# Exploring a nanobody interface with a prolyl isomerase

The target is a peptidyl-prolyl cis-trans isomerase from Actinomycetota.

Target sequence: MRKTHKLALAILPIFLITACSTDGGVDSMTNQGQSSSALPEIGGTKGSKPSITAPSGQAPSTLQSKDIFIGSGKEAIATSTLEVHYTLMAWGTGQIVESSWDRGQTATFPLNGVIAGWQQGIPGMKEGGRRLLVIPPDLGYGAQGAGGAIGPNETLVFVVDLVSVI

Starting nanobody, numbered sequentially along its chain: QLQLVESGGGLVQAGGSMRLSCAASGTYRLSYMGWHRQAPGKQRELVAKIEDGIITYDDSVKGRFTISRDNTKNTVYLQMNSLKVEDTAVYYCAARLRFPSKELYWGQGTQVTVSS

Backbone model:
Amino acid sequence: MRKTHKLALAILPIFLITACSTDGGVDSMTNQGQSSSALPEIGGTKGSKPSITAPSGQAPSTLQSKDIFIGSGKEAIATSTLEVHYTLMAWGTGQIVESSWDRGQTATFPLNGVIAGWQQGIPGMKEGGRRLLVIPPDLGYGAQGAGGAIGPNETLVFVVDLVSVI
Amino acid sequence: QLQLVESGGGLVQAGGSMRLSCAASGTYRLSYMGWHRQAPGKQRELVAKIEDGIITYDDSVKGRFTISRDNTKNTVYLQMNSLKVEDTAVYYCAARLRFPSKELYWGQGTQVTVSS
């Protein structure tokens, strides 16, 4: 075997793949498998509806969390009531199920009254921040789902903007 | 904060009718509005619900009770006809917010007493 196959490989992959970066992707995600199973890519500017790239492959089996923007205001804790913007995508379909941005209004939730994935994944977030949560069904709506909008055993993708801690 | 206020309960003769109302505060989007009841010594049980536009009744009230919702007032109603002594209970309004809420919010309850 000659050095040429290394050369060819280098030319192509780069096909494999030269890392591409998202913000924060370079450090964290180039280290992790390079295609399927990756967390959804989140785009958009602060103060506007995020874009969520539909994921492919198997959903994570545990809660995943990634800060997109780090806030500087009051910190959410387990007993907080939160004013948020959010966008929800179903992992299995890649479809946006609901977004407060489309209604033009924030929404307010006591943290002790929401799904376990939020209860576990939101604390520590500060006002002005945006956080991605990938929530497995057992921390979401389980085998029952949630009406017709979330089917059985659905993994949830939330992007949450913390507007205020009340 | 979501609050639910029931009204319309009281005393009624068997065979009579009664209408319960429950108003939800604010402009919350609700995936569920419904009525549950708890008779003395029994567990709270579903009476009727509207969940994502689908109406469900407990078998014991089918044909006698009608649930309806006024979306402009965020209010759910229970029309109860042909009341029986067995319908005596505290009636609770329940609602669930859409995502990411997981639990029912409950009103304080209103007593319905059916006398023979």

All structures here are modelled, and every effect on binding is predicted from them rather than measured.

## CDR3 and its CDR1 neighbors

Step 1. What do the binder swaps R29S + E103D do?

Prediction: The rank is about the same, so the starting design stays. Binder R29, in CDR1, rests against the similarly charged target R103, while binder E103, in CDR3, only grazes target N112 and G113. Serine may trade away contact along with repulsion, but neither new residue is placed reliably.

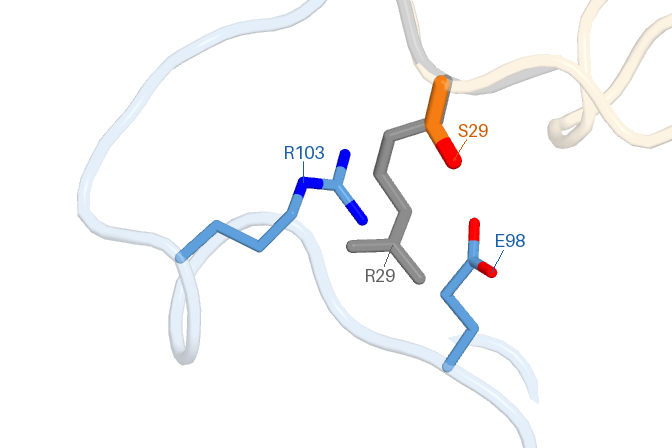
R29S overlaid on the earlier pose near target E98 and R103, with the old side chain gray, the new one orange and target residues blue. The close-ups each come from a single predicted structure, whose polar contacts are dashed; only those that persist from model to model count as bonds in the text.

Step 2. How does the binder fare with R98F + L104E?

Prediction: Computed binding hardly moves, and the pair is dropped. Phenylalanine cannot keep binder R98's salt bridge to target E98, and binder L104 has no lasting contact to lose. The bridge may be dispensable, though the new residues' positions are uncertain.

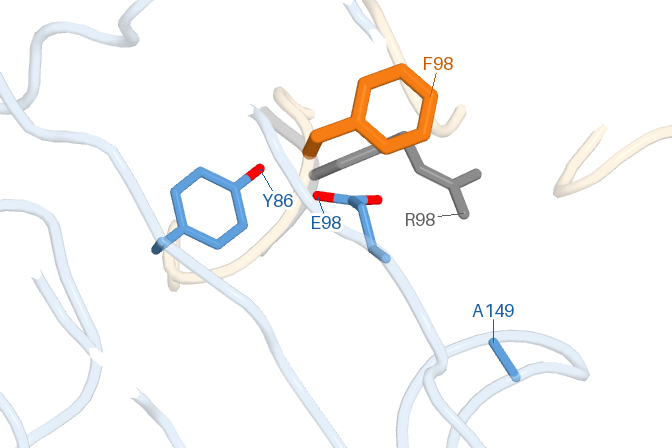
R98F beside target Y86, E98 and A149.

Step 3. Does K102Y make a difference?

Prediction: It is predicted to be harmless, but is not adopted. Tyrosine still leans on target I115 while giving up lysine's packing against G113 and V114. The backbone hydrogen bond to target G113 survives, which suggests that the main chain matters more here than the side chain.

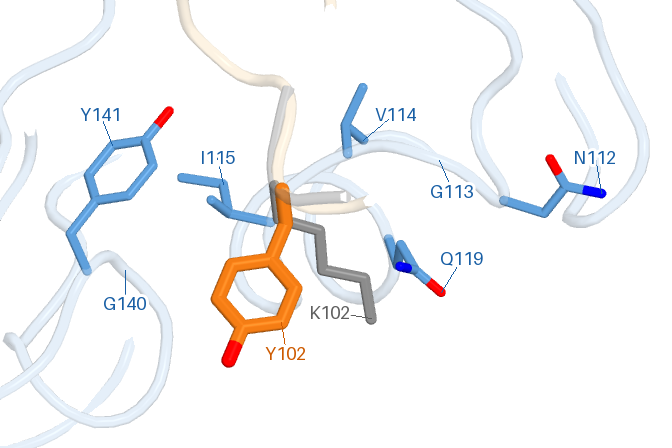
K102Y with target G113, V114 and I115.

Step 4. What about P100W + K102I?

Prediction: The pair ranks lower and is set aside. Binder P100 nestles among target F109, V114, W118 and F158, its backbone hydrogen-bonded to I115 and Y141. Tryptophan may be too large for this hydrophobic pocket. However, neither replacement has a dependable pose, and losing binder K102's packing could contribute.

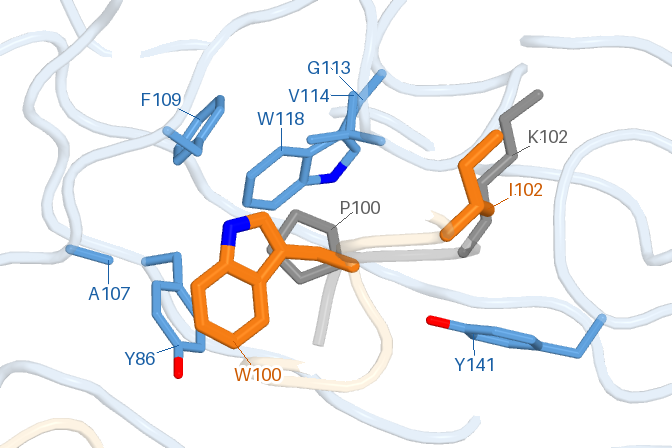
P100W + K102I among target F109, G113, V114 and W118.

Step 5. What follows from Y28H + R98L?

Prediction: The combination is computed to be neutral and is not kept. Histidine loses binder Y28's faint contact with target T108. Leucine exchanges the salt bridge for packing on target A146 and a backbone hydrogen bond to Y141. Elsewhere, binder F99 loses target A146 and binder R29 bonds to the backbone of target V97, so gains and losses may cancel.

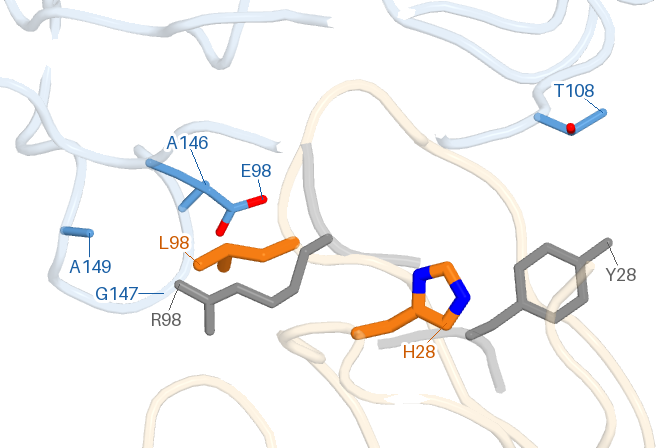
Y28H + R98L with target E98, T108 and A146.

Step 6. How does P100F compare?

Prediction: It ranks about level, leaving the starting design in place. Phenylalanine is hydrophobic, like the pocket that proline occupies, but its placement is unresolved. The result cautions against assuming that every large ring at binder position 100 is costly.

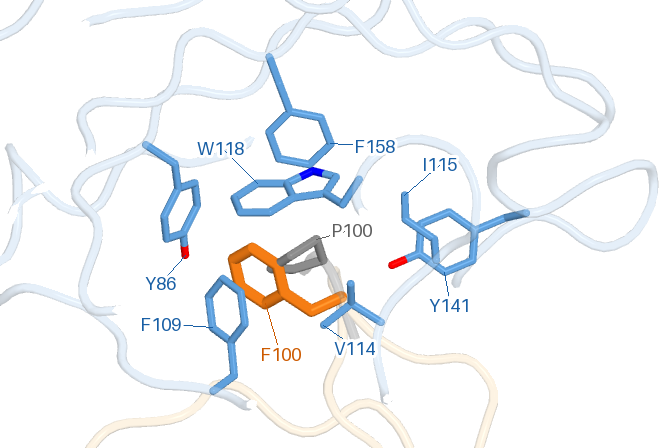
P100F among target F109, V114, W118 and F158.

## The base of CDR3

Step 7. What happens with L97P?

Prediction: A large predicted gain makes this the best design so far, and P97 is carried forward. Both leucine and proline lie against target F109, so the local contact explains little. The new contacts come from CDR1: the backbone of binder T27 hydrogen-bonds to target R103, and binder Y28 packs against target F109 and bonds to the backbone of T108. Proline restricts backbone motion, and may shape CDR3 so that the neighboring loop can settle onto the target.

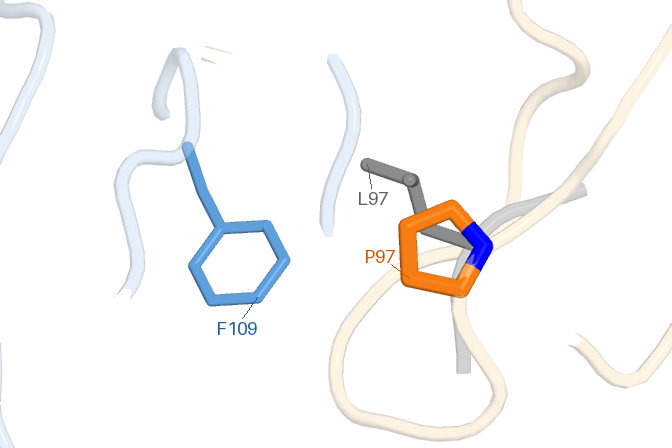
L97P next to target F109.

Step 8. Where does P97L + R98G lead?

Prediction: Modelled binding is far weaker, so P97 and R98 stay. Leucine still meets target F109, but CDR1 loses its hold on target R103, A107 and T108. Glycine also forfeits arginine's salt bridge to target E98 and hydrogen bond to V97. Undoing the proline could explain much of the loss, so glycine's own cost is unknown.

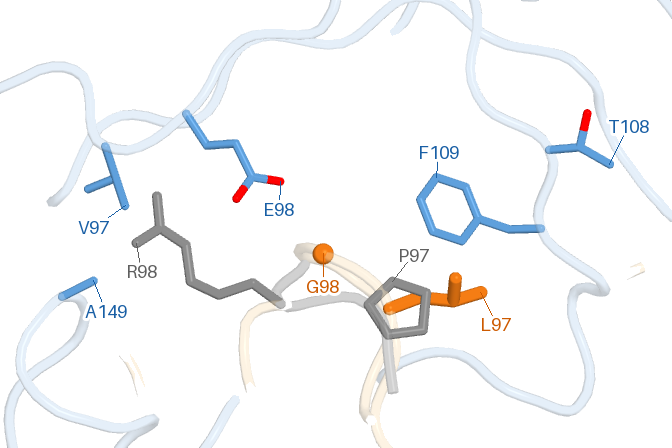
P97L + R98G near target V97, E98, T108 and F109.

## The tip of CDR3

Step 9. What is the effect of S101R?

Prediction: It is computed to be strongly unfavorable, and serine stays. Arginine reaches target G113, but the backbone hydrogen bond to target Y141 disappears, and binder Y28 comes off target A107. A long side chain here may disturb how both loops sit.

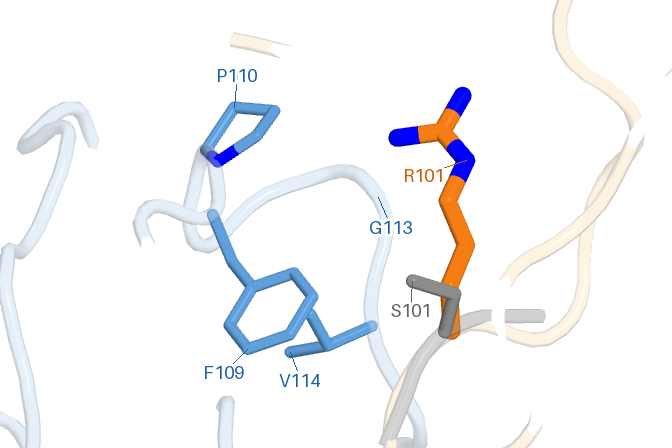
S101R with target F109, P110, G113 and V114.

Step 10. How does F99L turn out?

Prediction: It ranks lower and is discarded. Binder F99 spans target L88, V97, E98, Y141, A146, A149 and I150. Leucine keeps only L88, E98 and Y141, and lacks the backbone bond to target Y86. Although binder R98 picks up target A149, the smaller side chain seems to underfill this largely nonpolar hollow.

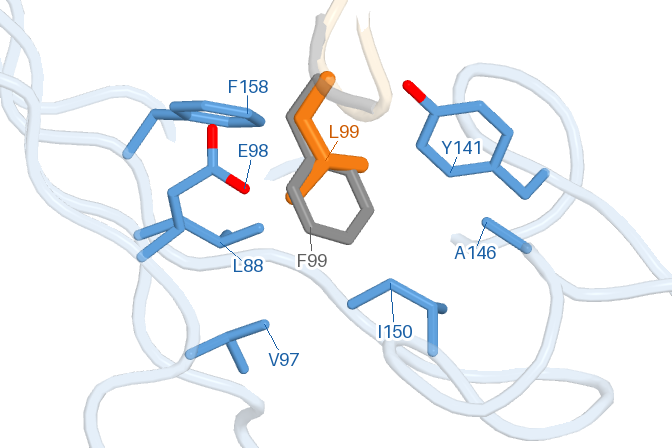
F99L among target L88, V97, Y141, A146 and I150.

Step 11. And S101L?

Prediction: The swap brings a large predicted loss and is not kept. Leucine has no clear pose, leaving the fate of serine's backbone bond to target Y141 unknown. Since charged and nonpolar replacements both fare poorly, size is a likelier cause than charge.

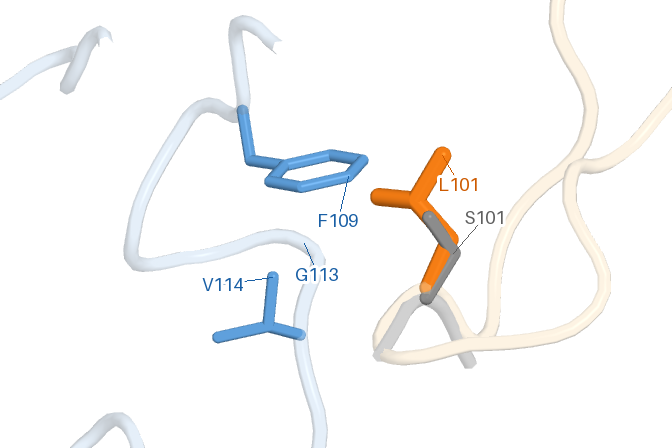
S101L beside target F109, G113 and V114.

## CDR1 and the pockets around CDR3

Step 12. What does Y28R change?

Prediction: It is predicted to be very harmful, so tyrosine remains. Binder Y28 covers target A107 and F109 and hydrogen-bonds to the backbone of T108. Arginine, whose position is uncertain, probably cannot reproduce that aromatic fit. Histidine is tolerated in step 5, but in a design without P97, where Y28 is scarcely engaged.

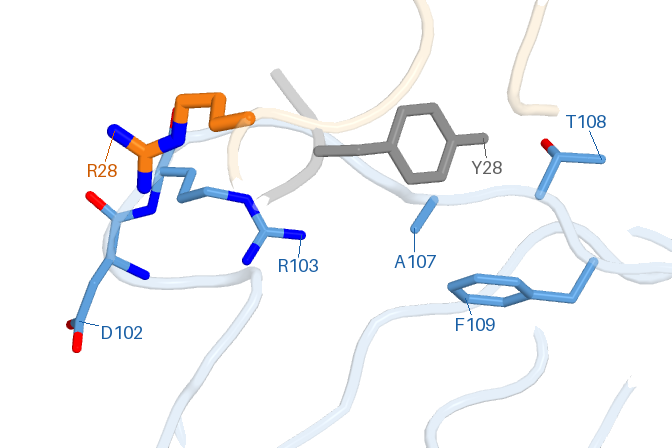
Y28R overlaid on the earlier pose, near target R103, A107, T108 and F109.

Step 13. What comes of R29S + F99D?

Prediction: The pair ranks far lower and is dropped. The binder shifts, with aspartate lying against target Y86 and F109 instead of filling phenylalanine's hollow. Binder S29 makes a backbone bond to target E98 where arginine packed, while CDR1 loses its bonds to target R103 and Q105. A charge in nonpolar surroundings is a plausible cause, though neither swap is tested alone.

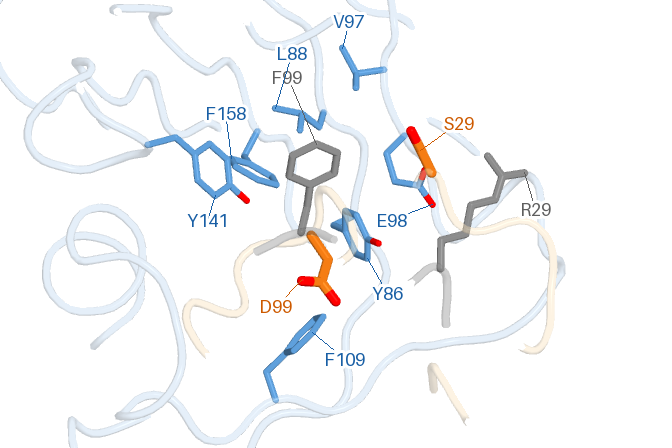
R29S + F99D with target Y86, E98, F109 and Y141.

Step 14. How does the interface respond to F99W + E103Y?

Prediction: Expected binding is much weaker, and neither swap is kept. Binder F99 is extensively enclosed, whereas binder E103 just brushes target N112 and G113. Tryptophan may overfill the hollow, but without trustworthy poses the contacts cannot say which swap is responsible.

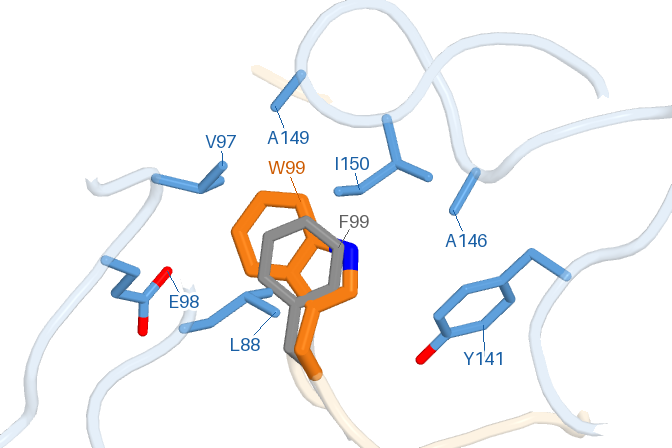
F99W among target L88, V97, Y141 and I150.

Step 15. What results from P100V + E103Q?

Prediction: The pair is computed to be favorable, and both swaps are kept. Valine preserves proline's pocket contacts and backbone bonds and also reaches target Y86. Glutamine settles against target G113, which glutamate only skims. Binder S101 gains packing on target F109, although the backbone bonds from binder F99 to target Y86 and binder S101 to target Y141 vanish. A better-filled pocket, an uncharged edge or both may account for the gain.

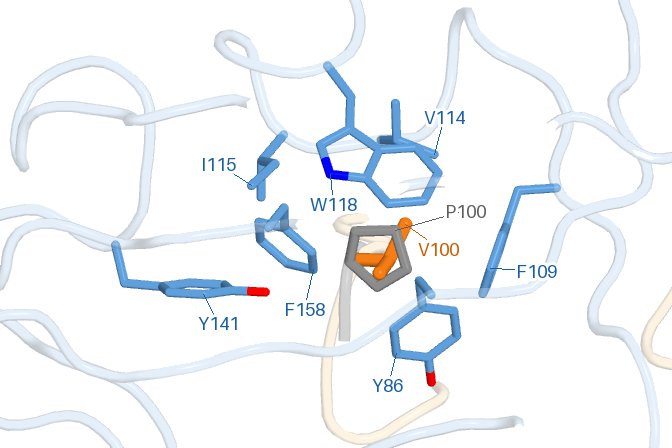
P100V among target Y86, F109, V114, W118 and F158.

## The whole interface

The best design overall carries L97P + P100V + E103Q, and its predicted binding is far stronger than the starting design's, with a confidently modelled interface.

Final sequence: QLQLVESGGGLVQAGGSMRLSCAASGTYRLSYMGWHRQAPGKQRELVAKIEDGIITYDDSVKGRFTISRDNTKNTVYLQMNSLKVEDTAVYYCAARPRFVSKQLYWGQGTQVTVSS

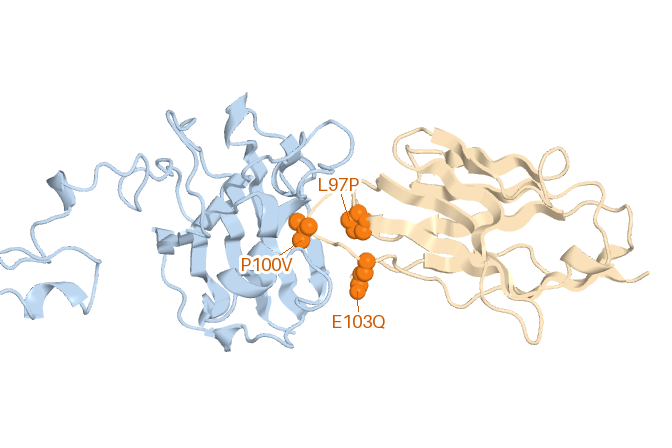
The final complex, with the target pale blue, the binder pale orange and side chains that differ from the start as orange spheres.

The predictions favor a binder whose CDR3 fills the target's hydrophobic pockets while CDR1 rests alongside. That means proline at binder position 97, tyrosine at 28 against target A107 and F109, phenylalanine at 99 and a small serine at 101. They also favor a compact valine at 100 paired with glutamine at 103, with the backbones of binder residues 100 and 102 bonded to target I115 and G113.

Binder positions 29, 98 and 102 appear more forgiving, at least in the starting design. The predictions discourage leucine at 97 or 99, bulky residues at 101 and arginine at 28. Tryptophan at 99 or 100 and aspartate at 99 also look risky, though that evidence comes only from paired swaps.